# Shaping a nanobody against an Agrococcus plasmid stabilization protein

The target is a plasmid stabilization protein from Agrococcus, and the binder is a nanobody. Nothing here is measured: every structure and every effect on binding is a computed prediction.

Target sequence: MTLSDWSEHPAARAELLAAADRLPIDVASMLIDAAERAVEDVLAHPDAWPALSTAETNATIRRRTIRPFRMGVVYVVADQRVRVLAYAHERREPGYWASRIEDST

Starting design: QVQLQESGGGLVQPGGSLRLSCAASGDFNEDILVGWYRQAPGHQRELVAVKIDDGDASYTESVKGRFTISRDNARKMVYLQMNSLKPEDTAVYYCNAMQFVYEDGGLGAEDYWGQGTQVTVSS

Co-folded model of the target and the binder:
Amino acid sequence: MTLSDWSEHPAARAELLAAADRLPIDVASMLIDAAERAVEDVLAHPDAWPALSTAETNATIRRRTIRPFRMGVVYVVADQRVRVLAYAHERREPGYWASRIEDST
Amino acid sequence: QVQLQESGGGLVQPGGSLRLSCAASGDFNEDILVGWYRQAPGHQRELVAVKIDDGDASYTESVKGRFTISRDNARKMVYLQMNSLKPEDTAVYYCNAMQFVYEDGGLGAEDYWGQGTQVTVSS
């Protein structure tokens, strides 16, 4: 199944931009491009990426890696739509994005 | 902790070719972003090429089609093949490794640099 309808939580966009701001400009561009490609991968294959173990929700939350930046696209699929919840560093506290599931119903 | 050593620089005529090598030691792996930067006298250090593992490479516009970055993770080597060299390519070339880390609640980066190798393109 391939999807094209998607949205991005404002806090996720803020996280990506904050991460990019910590990098030299050319490397920051690579991070942004890699994140975009990861979202494209999610849209092309929404069920292909690993589900996260979390107690914060009944929804299936998945993560697609953004290499080599040690970050990932954290997302949920609802109503044939991908909702990007976070661009989360792999060592960030698991589930910190949980409140964002309900913010953009 | 990554240590880098460049080699292969030298004097070459316009239109010539050189191959730069960078030997890495320490925690060098496929998750390290590798690159080549250069600095001409009176100029700031600028990106030449950067490469993610076996994936895409990015090049500054002035070297596209002429320079190729590659890496051999098993041998911990990074290369820059430079063809069709021009006088404006004259610079000290630096090998770079960038390791992404978690700092202050977010993404951070640690840079490692070689000592540099001189490339001189002289008419």
């Amino acid at each position: 199944m391939t999807l094209s309808d998607w949205s991005e939580h404002p806090a996720a966009r803020a996280e990506l931009l904050a991460a990019a701001d910590r990098l030299p400009i050319d490397v920051a561009s690579m991070l942004i491009d890699a994140a975009e490609r990861a979202v494209e991968d999610v849209l092309a294959h929404p069920d292909a990426w690993p589900a996260l173990s979390t107690a914060e929700t009944n929804a299936t939350i998945r993560r697609r890696t953004i290499r080599p930046f040690r970050m990932g696209v954290v997302y949920v699929v609802a109503d044939q739509r991908v909702r990007v919840l976070a661009y989360a560093h792999e060592r960030r506290e698991p589930g910190y994005w949980a409140s964002r599931i309900e913010d953009s119903t | 902790q990554v240590q880098l050593q460049e080699s292969g620089g030298g004097l070459v005529q316009p239109g010539g070719s050189l191959r730069l090598s960078c030997a890495a030691s320490g925690d060098f792996n496929e998750d390290i972003l590798v690159g080549w930067y250069r600095q001409a006298p009176g100029h700031q250090r600028e990106l030449v090429a950067v490469k993610i593992d076996d994936g895409d490479a990015s090049y500054t516009e002035s070297v596209k089609g002429r320079f190729t970055i590659s890496r051999d993770n098993a041998r911990k080597m990074v290369y820059l093949q430079m063809n069709s060299l021009k006088p404006e390519d004259t610079a000290v070339y630096y090998c770079n490794a960038m390791q992404f880390v978690y700092e202050d609640g977010g993404l951070g980066a640690e840079d490692y640099w070689g000592q540099g190798t001189q490339v001189t393109v002289s008419s």

Numbering is sequential along each chain and follows no antibody scheme. The nanobody lays L33, V50, I52, M98 and F100 across a hydrophobic surface formed by target L23, P24, V27, M30, P68 and F69. In CDR3, L107 reaches target A19 and M71, while Y102 lies against target H89, R91 and R92. In CDR1, D31 forms a salt bridge with target R67.

Each candidate carries mutations in the binder and is compared with the baseline, the best design so far.

## 1. I52L/A57T/L107Y

In CDR2, I52 touches target M30 and P68, while A57 has no steady partner. L107 rests on target A19 and M71. Following these mutations, the complex is predicted to be more stable, and this candidate becomes the baseline.

Y107 keeps the leucine's contacts, adds target L23 and H89, and hydrogen-bonds to the backbone of target F69, a residue L52 now also touches. A larger ring with a polar tip plausibly fills the site better, although its contribution is not isolated.

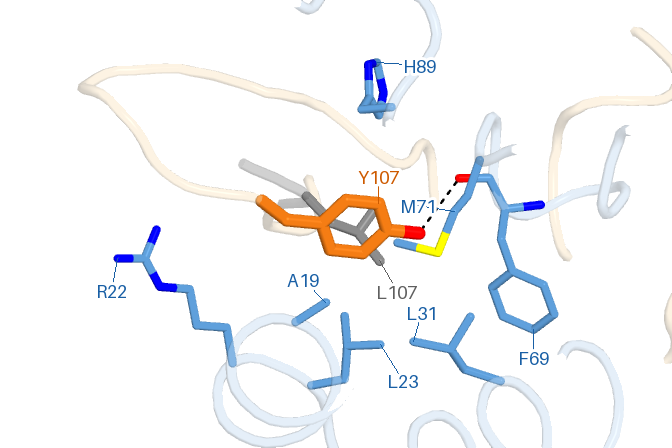
L107Y among target A19, L23, F69, M71 and H89, with the old side chain gray, the new one orange and target residues blue. In every panel, a dashed line is a polar contact in that particular model; some don't hold up in repeat predictions, and the text doesn't count them.

## 2. G55P/D56L

In CDR2, G55 makes no lasting contact, and D56 forms a salt bridge with target R37. For this variant, predicted binding improves, and both mutations are carried forward.

P55 meets target R37, and L56 covers target A34 and R37. Nonpolar packing along this helix may more than repay the lost charge pair.

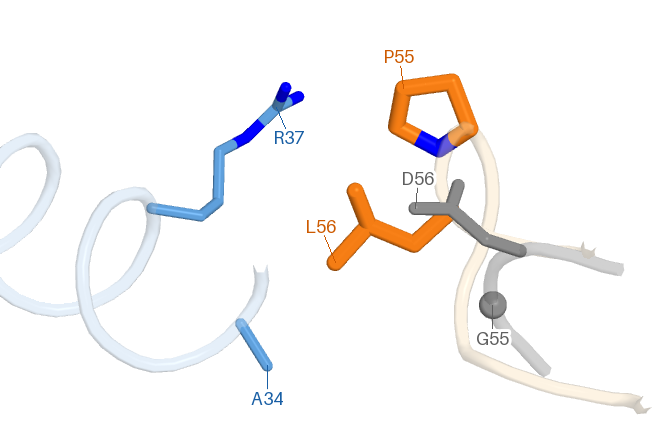
D56L and G55P beside target A34 and R37.

## 3. E30D/Y107I

E30 in CDR1 pairs with target R67, and Y107 sits among target A19, L23, M71 and H89. If these mutations are applied, binding is expected to stay about flat, so the baseline stands.

D30 trades the salt bridge for a backbone hydrogen bond. I107 loses the tyrosine's bond to target F69 but lies against target A19, R22, L23 and F69, suggesting that an aliphatic side chain can also serve here.

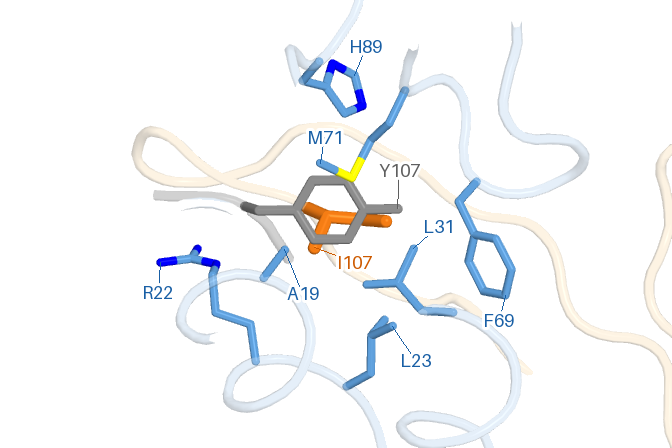
Y107I among target A19, R22, L23, F69, M71 and H89.

## 4. D31E/L52V/F100G/Y102H

D31 pairs with target R67, and L52 touches target M30, P68 and F69. F100 covers target L23, V27, P68 and F69, while Y102 meets target H89 and R92. These substitutions sharply reduce predicted affinity.

No reliable pose emerges. Removing the central ring of F100 is a plausible cause, but the other mutations may contribute.

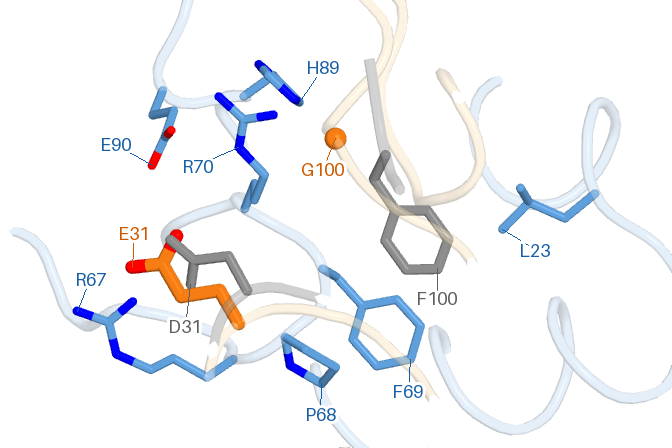
D31E and F100G, laid onto the baseline pose, near target L23, R67, P68, F69 and R70.

## 5. Y107F/G108I

Y107 fills its site and bonds to the backbone of target F69, while G108 grazes target R22 and L23. The computed change in binding is a large decrease.

F107 retains only target F69 and H89, without either hydrogen bond, and I108 makes little contact. Since isoleucine is tolerated at 107, the missing hydroxyl is probably not the whole explanation. Replacing the flexible glycine may distort the loop.

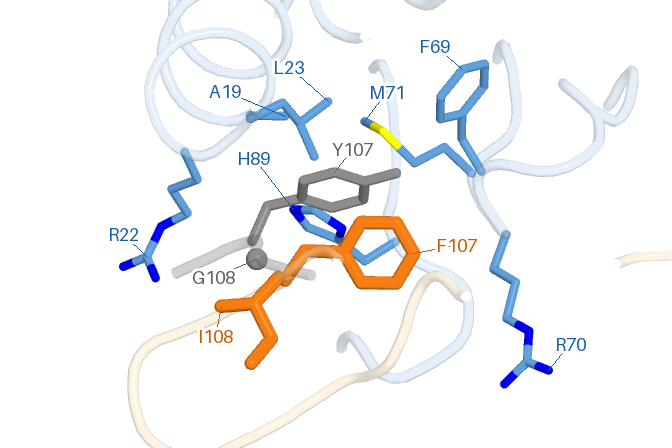
Y107F and G108I near target R22, L23, F69 and H89.

## 6. L52S/D54G/S58A/G106E

L52 lies on target M30, P68 and F69, and D54 has no regular partner. S58 and G106 brush target M30 and R22, respectively. This combination tends to leave modelled binding alone and is not kept.

E106 gains a salt bridge with target R22, but S52 holds only target P68, and binder P55 and L56 lose their helix contacts. The gain and the losses may cancel.

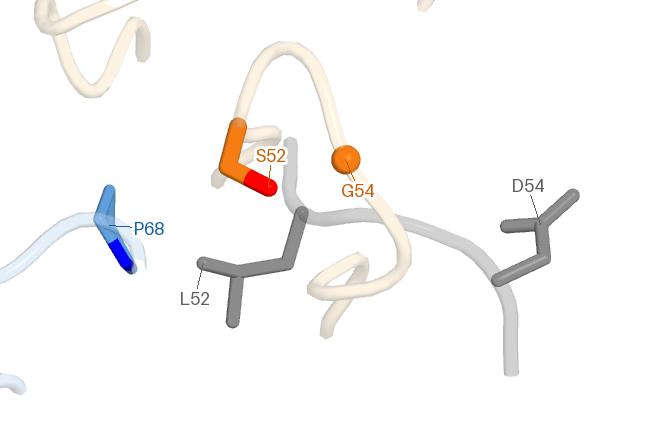
L52S and D54G near target P68, with the old binder laid onto the new pose.

## 7. E30D/L56F/F100W

E30 pairs with target R67, L56 covers target A34 and R37, and F100 occupies the hydrophobic center. Following these mutations, the complex is predicted to be far less stable.

The pose is too uncertain to assign contacts. E30D also appears in a neutral candidate, so suspicion falls on the larger side chains, which may not fit.

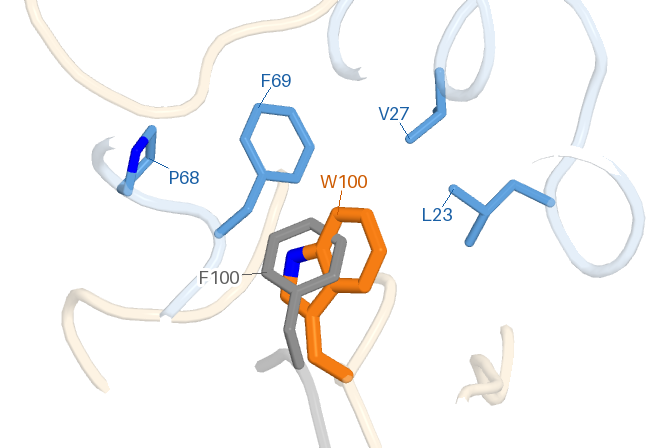
F100W with target L23, V27, P68 and F69.

## 8. D31E/L56K/Y107E

D31 engages target R67 and R70, L56 lies against target A34 and R37, and Y107 fills the site around target M71. For this variant, predicted binding deteriorates severely.

The binder cannot be placed with confidence. On chemical grounds, lysine beside an arginine and glutamate in a largely nonpolar site could both be costly.

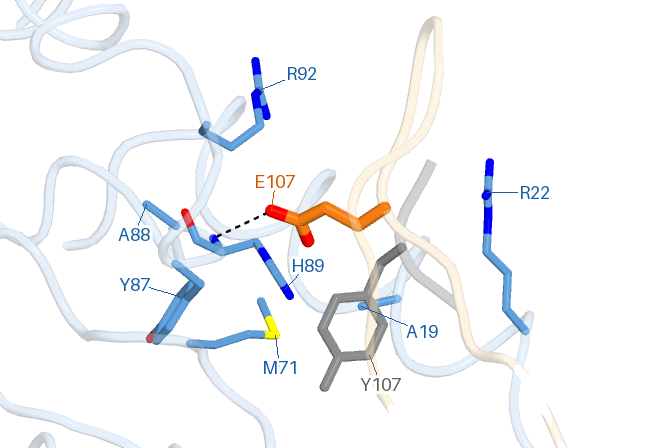
Y107E with target A19, R22, M71, H89 and R92.

## 9. I32V/V50F/F100L/Y102F

I32 skims target P68, V50 touches target M30, F100 spans the hydrophobic center, and Y102 hydrogen-bonds to target R92. With these mutations, binding is expected to go down.

F50 adds target V27, but L100 leaves target V27, P68 and F69 for the site used by binder Y107, which loses its bond to target F69. F102 loses the bond to target R92. Disturbed CDR3 packing is a likely reason.

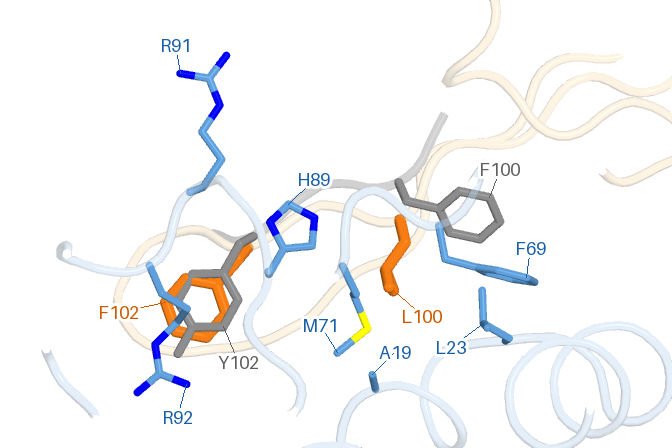
F100L and Y102F near target A19, L23, M71, H89 and R92.

## 10. D31Y/L33V/Q99I/Y107Q

D31 pairs with target R67, L33 rests on target P68, Q99 grazes target R70, and Y107 contacts target A19, L23, M71 and H89. These substitutions greatly reduce computed affinity.

Without a dependable pose, contacts cannot explain the result. Polar glutamine may be a poor replacement for the ring at 107.

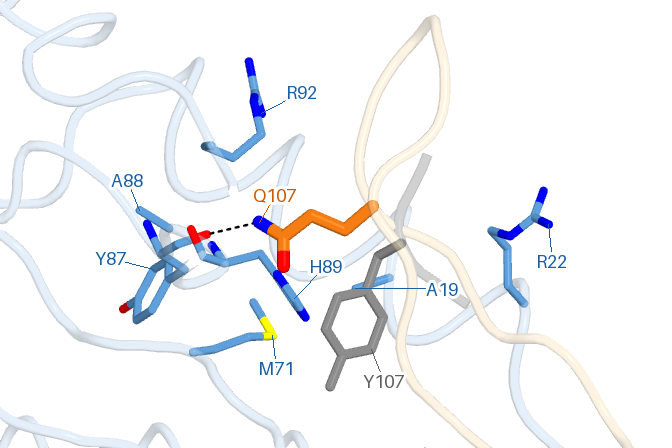
Y107Q with target A19, R22, M71 and H89.

## 11. E30P/F100L/A109G

E30 forms a salt bridge with target R67, F100 covers target L23, V27, P68 and F69, and A109 just reaches target L23. The predicted change in binding is a steep decrease.

P30 and G109 have no steady partners, and L100 keeps only target F69. Leucine again seems unable to cover the same surface as phenylalanine, and the lost salt bridge may add to the cost.

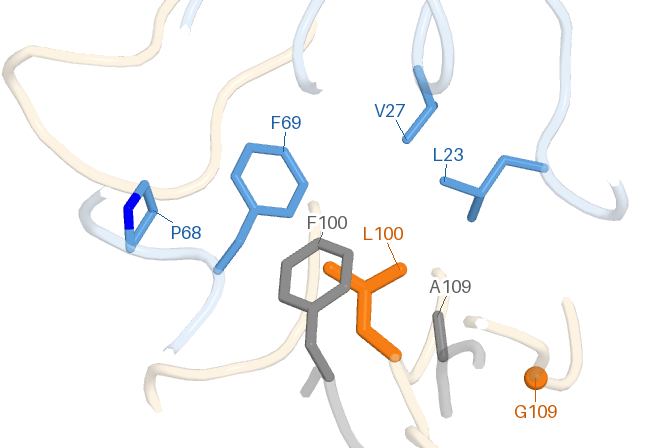
F100L and A109G near target L23, V27, P68 and F69.

## 12. V50M/M98I/G106H/Y107D

V50 touches target M30, M98 lies on target P24 and V27, G106 brushes target R22, and Y107 fills the neighboring site. This set tends to worsen modelled binding greatly.

The pose shifts. M50 adds target D26, but I98 scarcely reaches target V27, and H106 and D107 make no lasting contact. A charge at 107 may dislodge this stretch of CDR3.

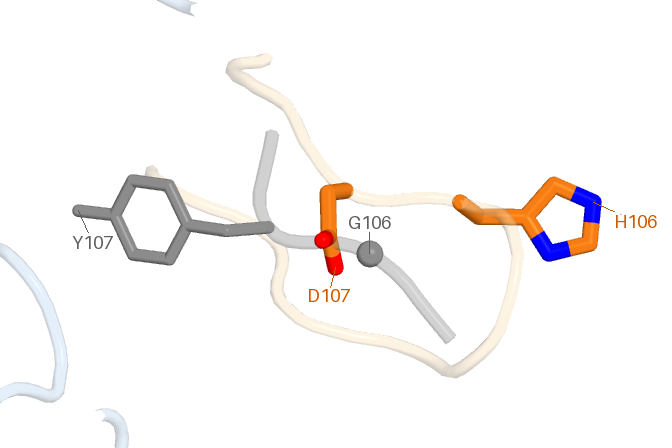
Y107D and G106H, with the old binder laid onto the new pose and no target residue close enough to draw.

## 13. D31W/L52W/F100I/Y102W

D31 pairs with target R67, L52 and F100 share target P68 and F69, and Y102 bonds to target R92. Following these mutations, the modelled complex is less stable.

All three tryptophans find packing partners, but the salt bridge and hydrogen bond disappear, and I100 touches only target F69. Extra bulk at the rim apparently cannot make up for these losses.

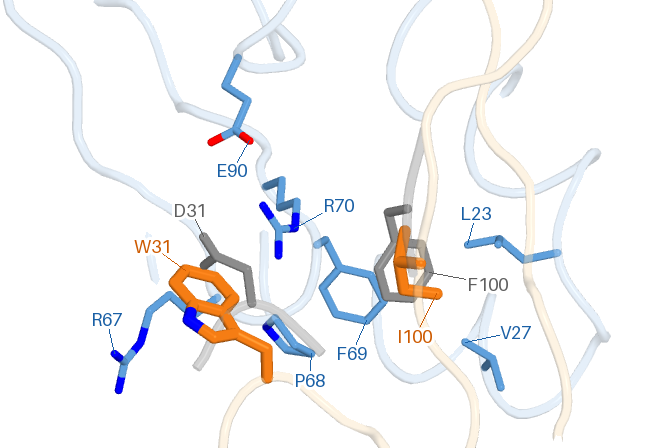
F100I and D31W near target L23, V27, R67, P68, F69 and R70.

## 14. L52A/D53S/Q99D/G106E

L52 contacts target M30, P68 and F69, and D53 has no steady partner. Q99 and G106 lightly touch target R70 and R22, respectively. For this variant, predicted binding improves, and it becomes the baseline.

D99 and E106 form salt bridges with those arginines, and binder D31 now pairs with target R70 too. A52 keeps only target P68, binder L33 spreads onto target V27 and M30, and S53 stays unengaged. Charge complementarity probably helps, though no single mutation can be credited.

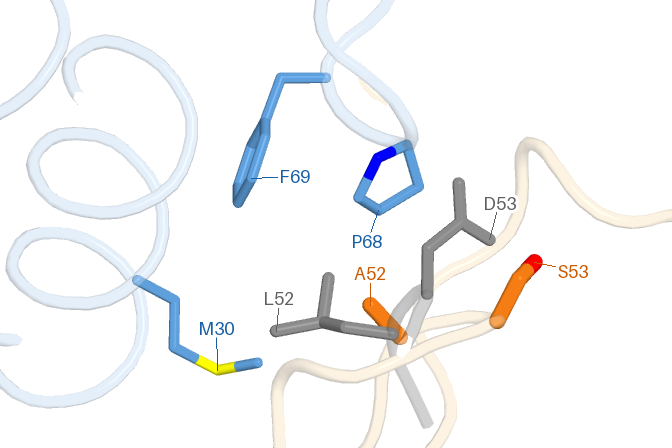
L52A and D53S near target M30, P68 and F69.

## 15. P55D/T57A/S58A/V101Y

All four positions make only glancing contact: P55 with target R37, T57 and S58 around target M30, and V101 with target H89. If these mutations are applied, binding is predicted to go down.

D55 makes a backbone hydrogen bond to target R37, and the others remain marginal. These contacts do not explain the decline, which may be indirect, since binder F100 loses target V27 and binder L33 loses target M30.

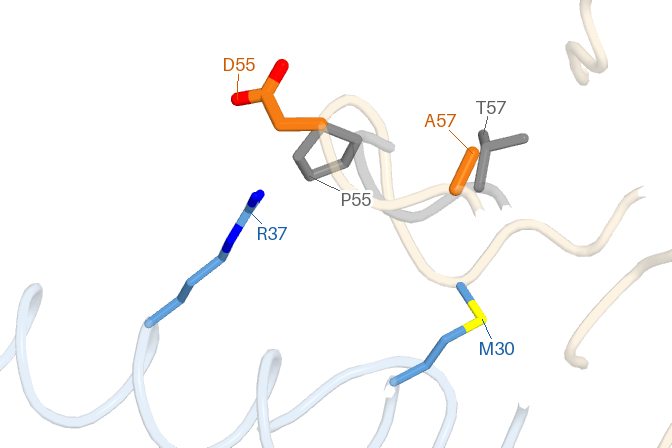
P55D and T57A beside target M30 and R37.

## 16. D31Y/D99Q/Y102H

D31 pairs with target R67 and R70, D99 also pairs with R70, and Y102 bonds to target R92. These substitutions reduce expected affinity.

Y31 and H102 preserve packing without the polar links, and Q99 disengages. Removing both acids from the arginine patch is a likely cause.

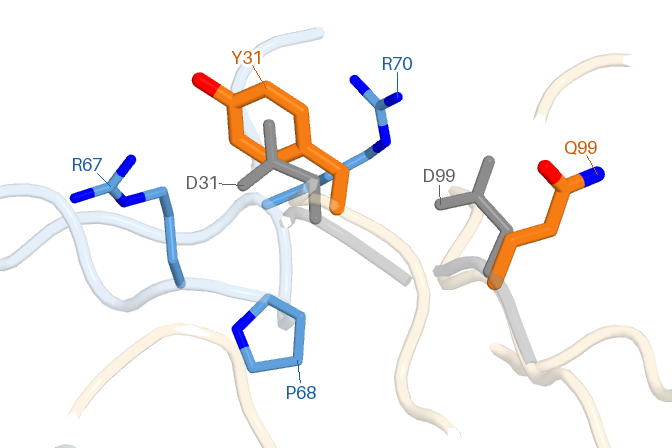
D31Y and D99Q near target R67, P68 and R70.

## 17. D31N/Y102L

D31 bridges target R67 and R70, while Y102 lies against target H89 and bonds to target R92. The computed change in binding is essentially none, and the baseline stays.

N31 still touches target R70, and L102 covers target H89, R91 and R92. The charge at 31 and the hydroxyl at 102 appear dispensable, at least with binder D99 present.

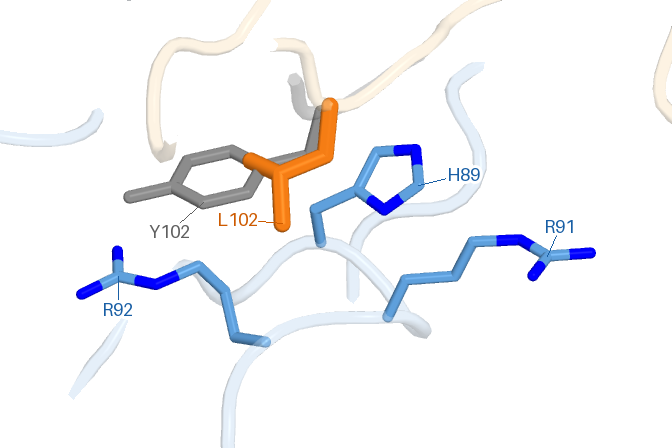
Y102L against target H89, R91 and R92.

## 18. A52S/D99K/E110Y

A52 touches target P68, D99 pairs with target R70, and E110 has no persistent contact. This combination tends to worsen predicted binding.

S52 keeps its contact and Y110 finds none. K99 hardly reaches target R70, which also loses its salt bridge with binder D31. Reversing the charge beside this arginine is the most plausible cause.

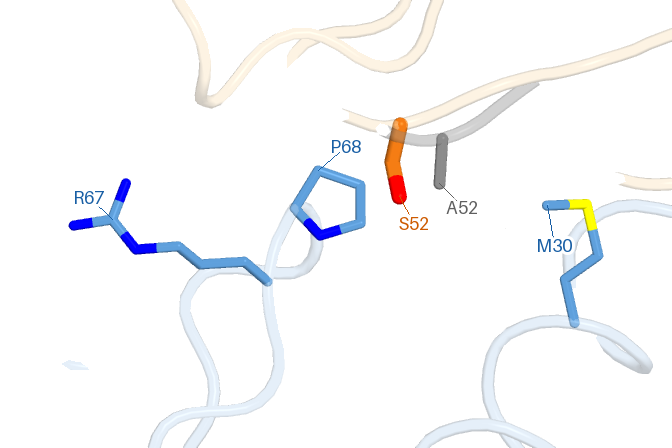
A52S near target M30, R67 and P68.

## 19. I32L/L33G/V101G/Y102W

L33 covers target V27, M30 and P68, and Y102 engages target H89 and R92. I32 and V101 graze target P68 and H89, respectively. Following these mutations, the complex is predicted to be much less stable.

G33 gives up nearly all the leucine's packing, and W102 loses the hydrogen bond. A gap over the hydrophobic surface, perhaps with loops loosened by the glycines, could account for the loss.

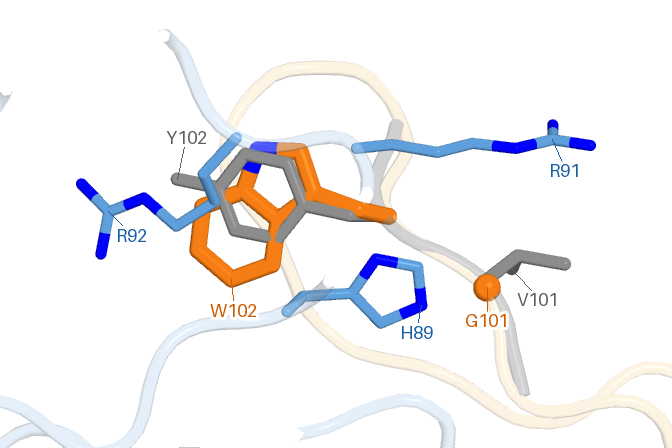
Y102W and V101G near target H89, R91 and R92.

## What the target asks of a binder

The best design is candidate 14, which differs from the start by I52A/D53S/G55P/D56L/A57T/Q99D/G106E/L107Y. Its predicted binding is far better than that of the starting design, and its interface is modelled with confidence.

Final design: QVQLQESGGGLVQPGGSLRLSCAASGDFNEDILVGWYRQAPGHQRELVAVKASDPLTSYTESVKGRFTISRDNARKMVYLQMNSLKPEDTAVYYCNAMDFVYEDGEYGAEDYWGQGTQVTVSS

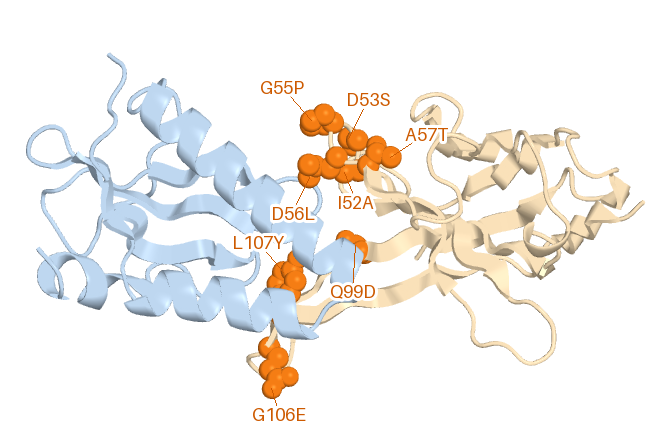
The final complex, with the target pale blue, the binder pale orange and side chains that differ from the start as orange spheres.

The predictions favor a well-fitted hydrophobic center, although mutations always come in groups and each preference is an inference. Binder F100 and L33, supported by V50 and M98, cover the surface around target L23, V27, M30, P68 and F69. Position 107 suits tyrosine, which combines packing with a bond to the target backbone, though isoleucine is tolerated.

At the rim, the predictions favor acids at binder 99 and 106, facing target R70 and R22, and leucine at 56 against target A34 and R37. Binder position 52 can be small, 31 accepts asparagine, and 102 accepts leucine.

The changes to avoid in the binder are those that accompany predicted losses: replacing F100, stripping the side chain from L33, placing an acid or glutamine at 107, combining Y107F with G108I, and putting a positive charge at 99.